Engineer: A proline flanked by hydrophobic strand residues marks this site on the PRC barrel domain of ribosome maturation factor RimM from Moorella thermoacetica.

The target is: EGHYYIYQLLGSRVYTTGGEFLGILRDILATGANDVYVVRNEDAGEILIPALKTVVRQVDLARKEIRVELPPGL

The starting nanobody is: QVQLVESGGGLVQAGGSLRLSCAASGFTGPIYLSAWFRRAPGKEREFVAAILWSDGLTFYTDSVKGRFTISRDHAKNTVSLQMNSLRPEDTAVYYCATQGSLNLPAYWGQGTRVTVSA

Structure prediction before any mutation:
């Protein structure tokens, strides 16, 4: 995956790879190595997503969409 | 019903240490991620640290690296934050968040107050 500026990612619609909408990316928590995305849905609250290569599977900057994969067994 | 109970806050002098704990109950499946956040008076909530339960991978905000250590205990369903070399700017209410799945919102505790005096 490429290197992205925060402004390119904030506001992205976040989905699972199976198509479930999780919410809007509202914050990126910087950690130096792998950041944590804060995804909010007005009706559901906050979801914390570690920005690991095994989790964040696709970033589509043109469509402002991010796809994340659920861990096995969930 | 999922409940998170933080403990370990208090008053401590700068340079001192505190250990925060967050006991989780009511989860019917494995825990995916736990985190600590803090809110200082008049400020927005700030990320402190996070840990993945499966492999113990940790994430820290820059201001606490080398001073704070997050850990988890599978037997007790507890996440802890060891805070060393405390500074007055660490003064805040500390909140535990725990998430059972990527597609479900995190549960949040009520918070535990930490005050670091000069």
């Amino acid at each position: 995956e490429g290197h992205y500026y925060i402004y390119q990612l904030l506001g992205s619609r976040v989905y699972t790879t199976g198509g479930e909408f999780l919410g809007i990316l509202r914050d990126i928590l910087a950690t130096g190595a792998n950041d944590v995305y804060v995804v909010r849905n007005e009706d559901a609250g906050e979801i914390l997503i570690p920005a690991l290569k095994t989790v964040v599977r696709q970033v589509d900057l043109a469509r402002k969409e991010i796809r994340v994969e659920l861990p096995p067994g969930l | 019903q999922v409940q998170l109970v933080e403990s370990g806050g208090g008053l401590v002098q700068a340079g001192g240490s505190l250990r925060l704990s967050c006991a989780a109950s009511g989860f019917t499946g494995p825990i995916y991620l736990s985190a600590w956040f803090r809110r200082a008076p008049g400020k927005e909530r700030e990320f402190v640290a996070a840990i993945l339960w499966s492999d113990g991978l940790t994430f820290y905000t820059d201001s606490v690296k080398g001073r704070f250590t997050i850990s988890r205990d599978h037997a007790k369903n507890t996440v802890s934050l060891q805070m060393n070399s405390l500074r007055p700017e660490d003064t805040a209410v500390y909140y535990c968040a725990t998430q059972g799945s990527l597609n479900l919102p995190a549960y949040w505790g009520q918070g535990t107050r930490v005050t670091v005096s000069a």

Analyst: Every structure and change in binding here is computed, not measured. Numbering runs sequentially along each chain.

Engineer: The binder's CDR3 residue Asn103 hydrogen-bonds to target Glu20 and touches Leu70. What happens to affinity with Asn103Asp?

Analyst: Predicted affinity holds about steady, so the start remains the running best. Aspartate keeps the target Leu70 contact but puts a like charge near Glu20, suggesting the hydrogen bond contributes little.

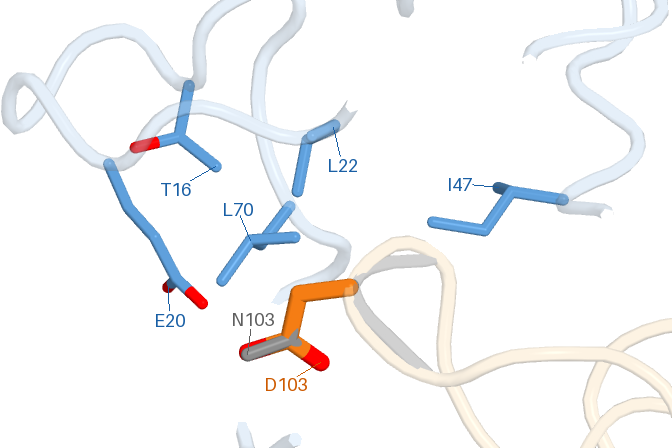
Asn103Asp near target Glu20 and Leu70, with the old side chain gray, the new one orange and target residues blue. The close-ups each come from a single predicted structure, whose polar contacts are dashed; only those that persist from model to model count as bonds in the text.

Engineer: Phe59, in CDR2, covers target Thr31, Asn34, Val36, Pro50 and Leu52. Where does Phe59Ile stand relative to the running best?

Analyst: Far behind in predicted binding. Isoleucine reaches only target Thr31 and Pro50, and binder Lys65 loses its hydrogen bond to the target backbone. A smaller, branched side chain probably cannot span this patch.

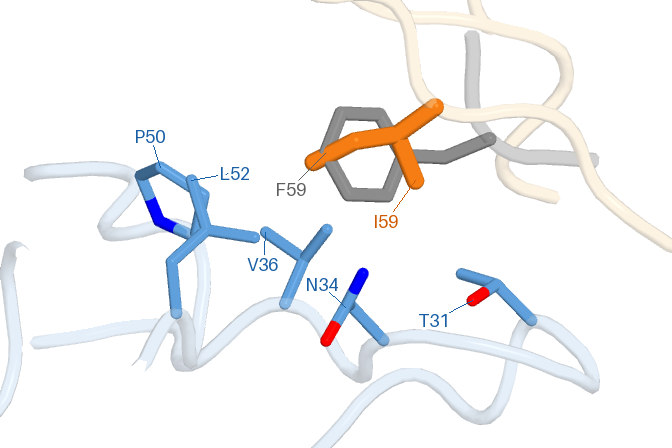
Phe59Ile with target Thr31, Asn34, Val36, Pro50 and Leu52.

Engineer: Ala106, in CDR3, shares a backbone hydrogen bond with target Glu46. Say whether Ala106Leu hurts or helps.

Analyst: It helps predicted binding and becomes the running best. Leucine keeps that bond and adds packing against target Glu46 and Leu48, probably filling space that alanine leaves open.

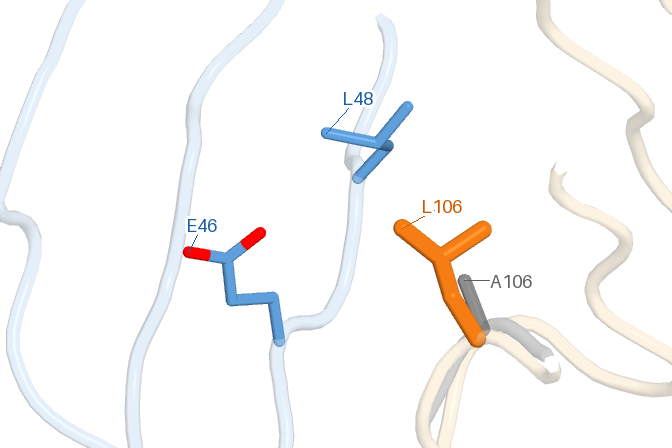
Ala106Leu beside target Glu46 and Leu48.

Engineer: Pro30, in CDR1, rests against target Leu74. What's Pro30Lys likely to do to binding?

Analyst: Likely nothing, by prediction, and it is not kept. Lysine finds no lasting contact, so the proline's contact seems dispensable.

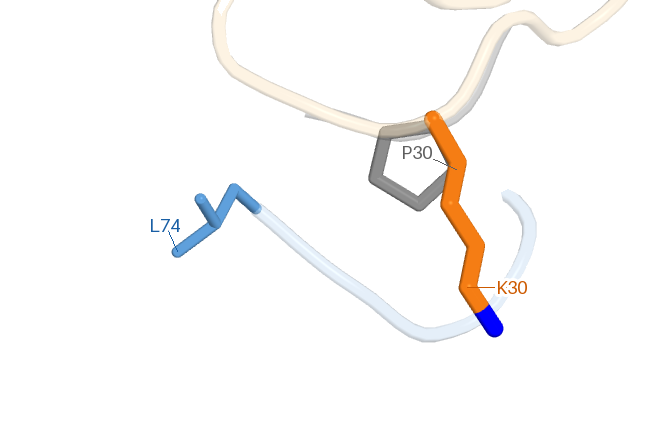
Pro30Lys near target Leu74.

Engineer: Binder Leu33 touches target Leu48, and binder Phe59 covers the patch around target Val36. Binder Gln99 meets target Ile47 and hydrogen-bonds to the Leu48 backbone. Say we introduce Leu33Ile, Phe59Gln and Gln99Lys. Gain, loss, or no real change?

Analyst: A large predicted loss, with no reliable binding arrangement. Losing the ring and adding charge beside a hydrophobic strand could both matter, but this round cannot separate the replacements.

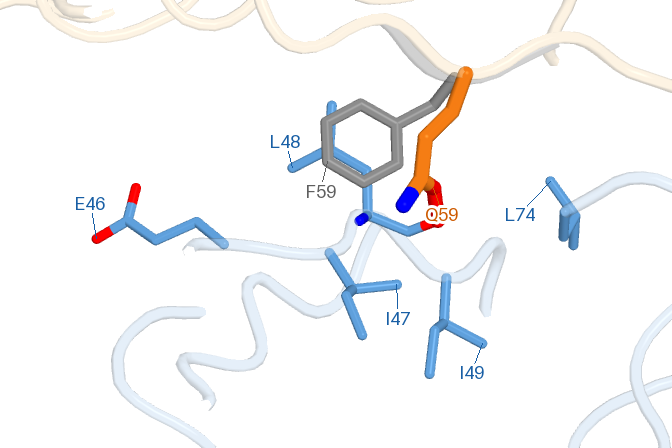
Phe59Gln, with the old binder overlaid on the new pose, and target Glu46, Ile47, Leu48 and Ile49.

Engineer: Binder Pro30 meets target Leu74, binder Asn103 meets target Glu20 and Leu70, and binder Leu104 grazes target Ile47. Do Pro30Ser, Asn103Asp and Leu104Ala leave affinity intact?

Analyst: Yes, predicted affinity is about the same, and the running best stands. Serine and alanine only brush their predecessors' partners, while aspartate again sits near target Glu20. These positions appear fairly tolerant.

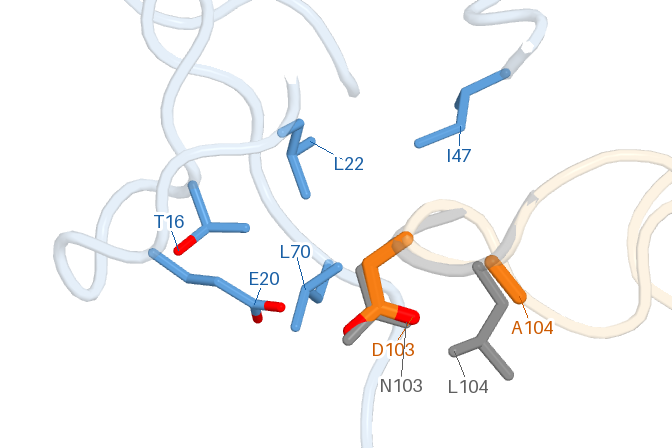
Asn103Asp and Leu104Ala near target Glu20, Ile47 and Leu70.

Engineer: In CDR3, Gln99 holds target Ile47 and Leu48, and Asn103 holds target Glu20 and Leu70. Binder Leu102 lies against target Ile49, Leu70 and Pro71. What happens with Gln99Leu, Leu102Met and Asn103Leu?

Analyst: Predicted affinity falls, and the binder docks differently. Its Leu99 meets target Val36, its Met102 grazes target Leu52, and its Leu103 contacts target Asn34, Pro50 and Leu52. The original trio may help position the loop.

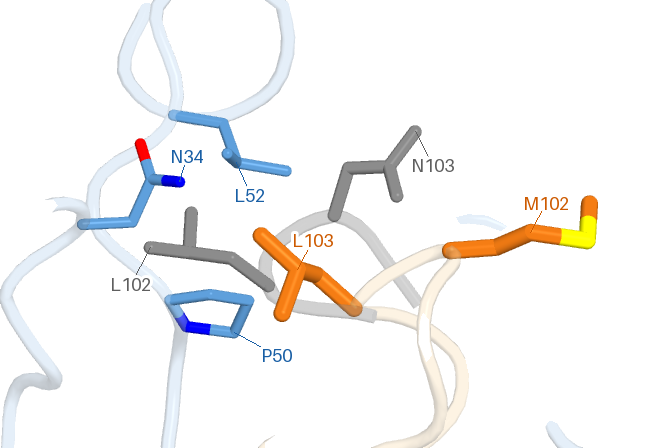
Asn103Leu and Leu102Met, with the old binder overlaid on the new pose, near target Asn34, Pro50 and Leu52.

Engineer: Binder Leu52 now touches target Pro50. Binder Leu102 meets target Ile49, Leu70 and Pro71, and binder Leu106 meets target Glu46 and Leu48. Where does a variant with Leu52Val, Leu102Phe and Leu106Pro stand?

Analyst: Far behind the running best in the prediction, with no dependable pose. Proline cannot donate a backbone hydrogen bond and might disrupt the pairing with target Glu46, though either other replacement could contribute.

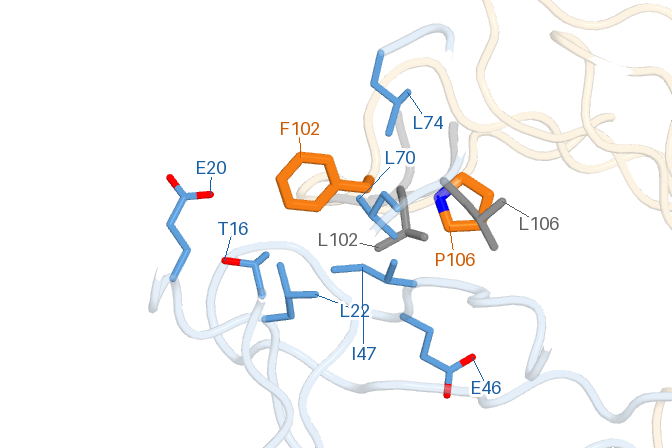
Leu102Phe and Leu106Pro with target Glu46, Ile47 and Leu70.

Engineer: Take the binder's Leu52 alone, in CDR2 against target Pro50. Does Leu52Ala hurt or help?

Analyst: It hurts predicted binding greatly. Alanine makes no stable target contact. Leucine's bulk probably completes the hydrophobic packing around that proline and may brace neighboring binder side chains.

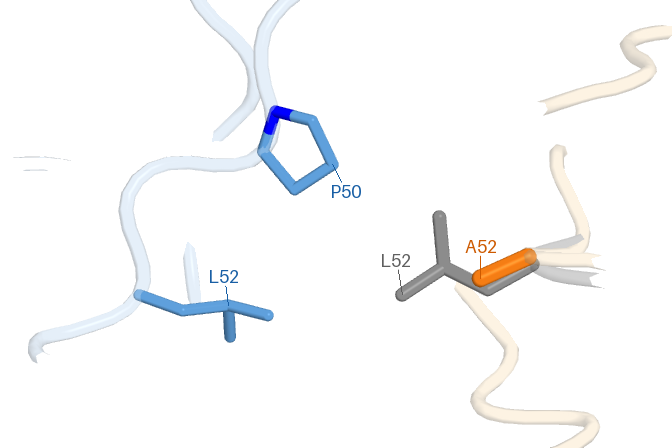
Binder Leu52Ala near target Pro50 and Leu52.

Engineer: Tyr32, in CDR1, contacts target Pro50 and Pro71, while Leu57, in CDR2, contacts target Leu52. What are Tyr32Phe and Leu57Glu likely to do?

Analyst: Likely nothing to predicted binding, so the pair is not kept. Phenylalanine retains both contacts, and glutamate trades the leucine packing for a hydrogen bond to target Asn34, perhaps an even exchange.

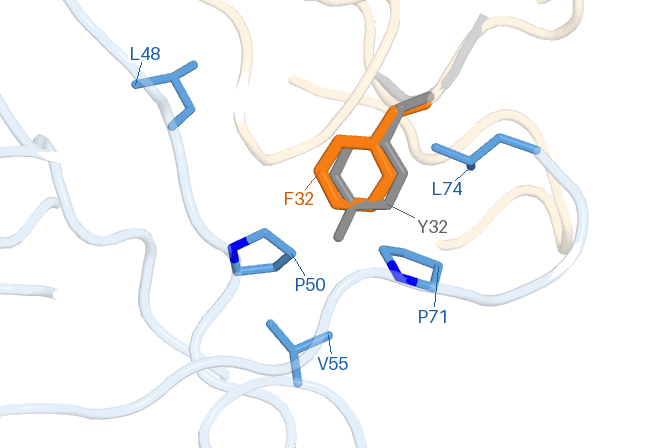
Tyr32Phe near target Pro50 and Pro71.

Engineer: Binder Phe59 lies across target Thr31, Asn34, Val36 and Pro50. Say we introduce Phe59Tyr. Gain, loss, or no real change?

Analyst: A large predicted loss, and the binder cannot be placed with confidence. The added hydroxyl may lack room or a hydrogen-bond partner, but there are no reliable contacts to confirm that.

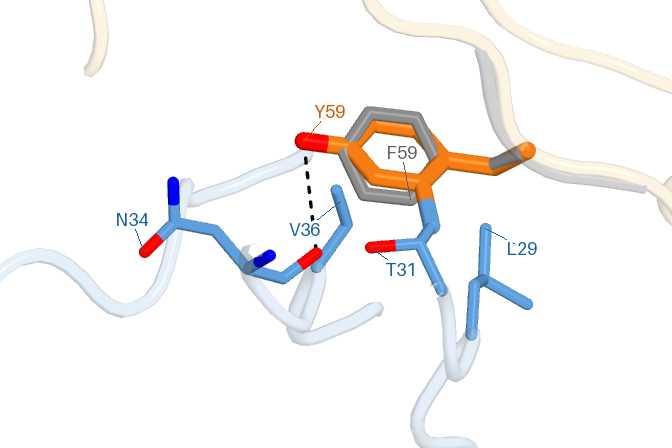
Phe59Tyr, with the old binder overlaid on the new pose, near target Leu29, Thr31, Asn34 and Val36.

Engineer: Binder Tyr32 touches target Pro50 and Pro71, while CDR2's Ser54 and Asp55 have no regular target partners. Do Tyr32Phe, Ser54Ala and Asp55Asn leave affinity intact?

Analyst: Predicted affinity actually increases slightly, and all three join the running best. The ring keeps its contacts, the other two still make none, and binder Leu102 loses target Ile49. The contacts don't explain the gain.

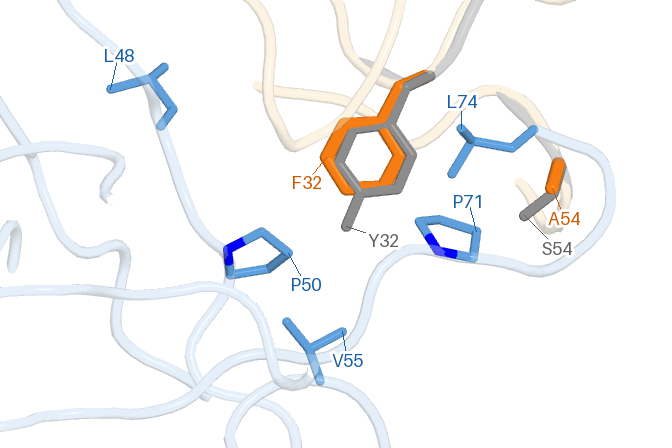
Tyr32Phe and Ser54Ala with target Pro50, Pro71 and Leu74.

Engineer: Binder Phe59 still covers its patch around target Val36, and binder Asn103 meets target Glu20 and Leu70. What happens with Phe59Trp and Asn103Ile?

Analyst: Predicted affinity falls sharply. Tryptophan touches target Thr31, Val36 and Pro50 and hydrogen-bonds to the Asn34 backbone, while isoleucine shifts to target Leu22. Binder Phe32 and Leu102 both lose target Pro71. The larger ring may displace the interface, but either replacement could be responsible.

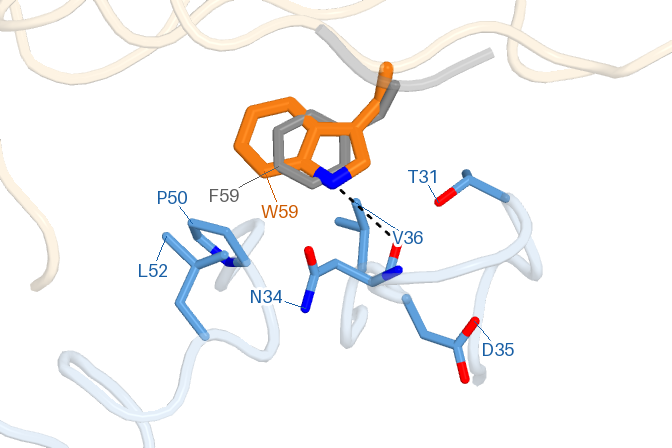
Phe59Trp against target Thr31, Asn34, Val36 and Pro50.

Engineer: With binder Asn103 hydrogen-bonded to target Glu20 and touching Leu70, does Asn103Lys hurt or help?

Analyst: It hurts predicted binding. Lysine forms a salt bridge with target Glu20 but leaves Leu70. Since aspartate keeps that contact and is tolerated, compact size may matter more here than complementary charge.

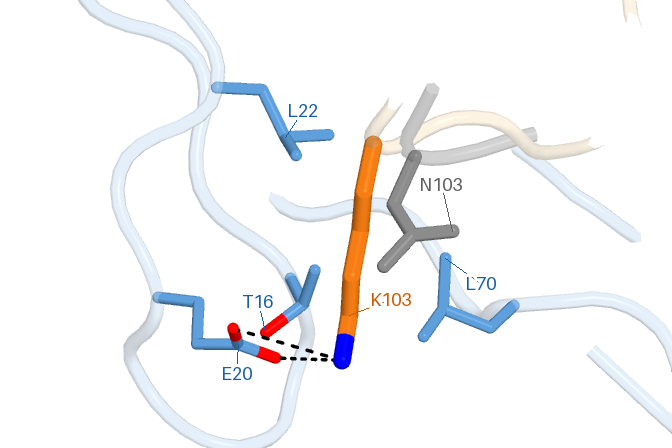
Asn103Lys near target Glu20, Leu22 and Leu70.

Engineer: Binder Leu57 touches target Leu52. In CDR3, Gly100 has no steady partner and Pro105 rests on target Ala44 and Gly45. Say whether Leu57Glu, Gly100Gln and Pro105Gly together hurt or help.

Analyst: They hurt, by prediction. Only glancing contacts remain at these positions: glutamate with target Asn34 and Leu52, glutamine with target Leu74, and glycine with target Ala44, Glu46 and Ile47. Binder Leu52 also loses target Pro50, so looser packing is a plausible cause.

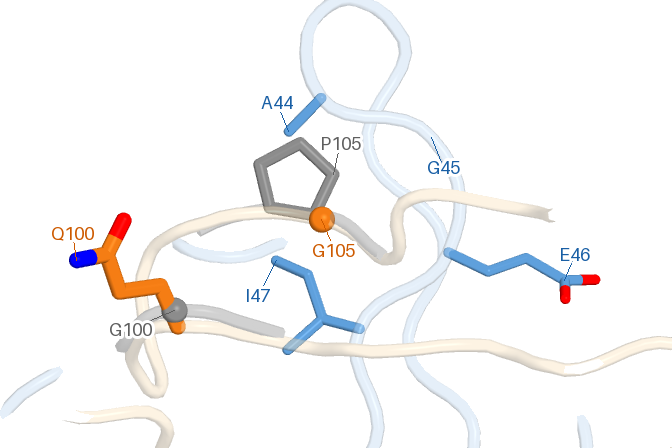
Pro105Gly and Gly100Gln with target Ala44, Gly45, Glu46 and Ile47.

Engineer: Binder Leu104 grazes target Ile47, and binder Pro105 sits on target Ala44 and Gly45. What are Leu104Ala and Pro105Gly likely to do?

Analyst: Likely enhance binding, the prediction says, and both are kept. Alanine brushes target Ile47, and glycine skims target Ala44, Glu46 and Ile47. Elsewhere, binder Phe59 gains target Leu52, binder Ala54 gains target Leu74, and binder Phe32 trades target Pro71 for Leu70. A slimmer, more flexible loop may let the binder settle. Each replacement appears in an earlier round without a gain, so neither earns the credit alone.

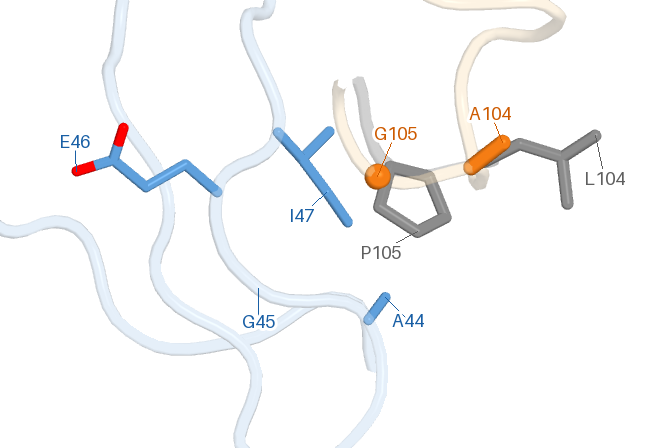
Pro105Gly and Leu104Ala with target Ala44, Gly45, Glu46 and Ile47.

Engineer: Which design is best overall?

Analyst: The one carrying Tyr32Phe, Ser54Ala, Asp55Asn, Leu104Ala, Pro105Gly and Ala106Leu. It is predicted to bind far better than the start, with a confidently modelled interface.

Its sequence is: QVQLVESGGGLVQAGGSLRLSCAASGFTGPIFLSAWFRRAPGKEREFVAAILWANGLTFYTDSVKGRFTISRDHAKNTVSLQMNSLRPEDTAVYYCATQGSLNAGLYWGQGTRVTVSA

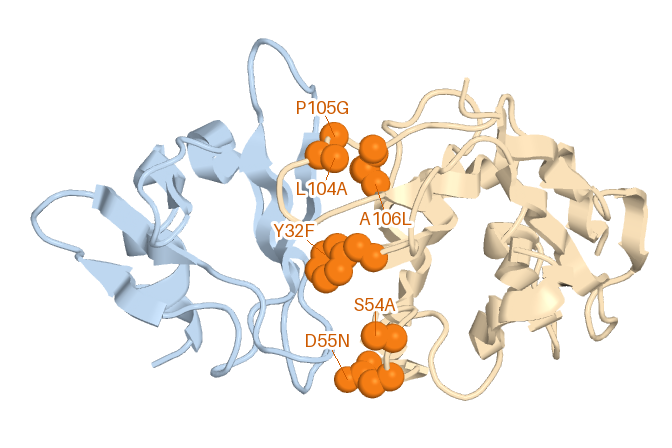
The whole final complex, with the target pale blue, the binder pale orange and side chains that differ from the start as orange spheres.

Engineer: What does this target want from a binder?

Analyst: The predictions favor closely fitted hydrophobic packing around target Pro50. That means phenylalanine at binder position 59, leucine at 52, and an aromatic ring retained at 32. Along the target's Glu46 to Leu48 strand, they favor leucine at binder position 106, which adds packing to a backbone hydrogen bond. The best design also keeps binder Gln99 bonded to that strand, binder Arg45 salt-bridged to target Glu46, and binder Leu102 against target Leu70. Small residues are favored as a pair at binder positions 104 and 105, and either asparagine or aspartate serves at 103.

They argue against shrinking binder Leu52, replacing Phe59 even with tyrosine, making positions 99, 102 and 103 all hydrophobic at once, or putting lysine at 103 for the sake of a salt bridge.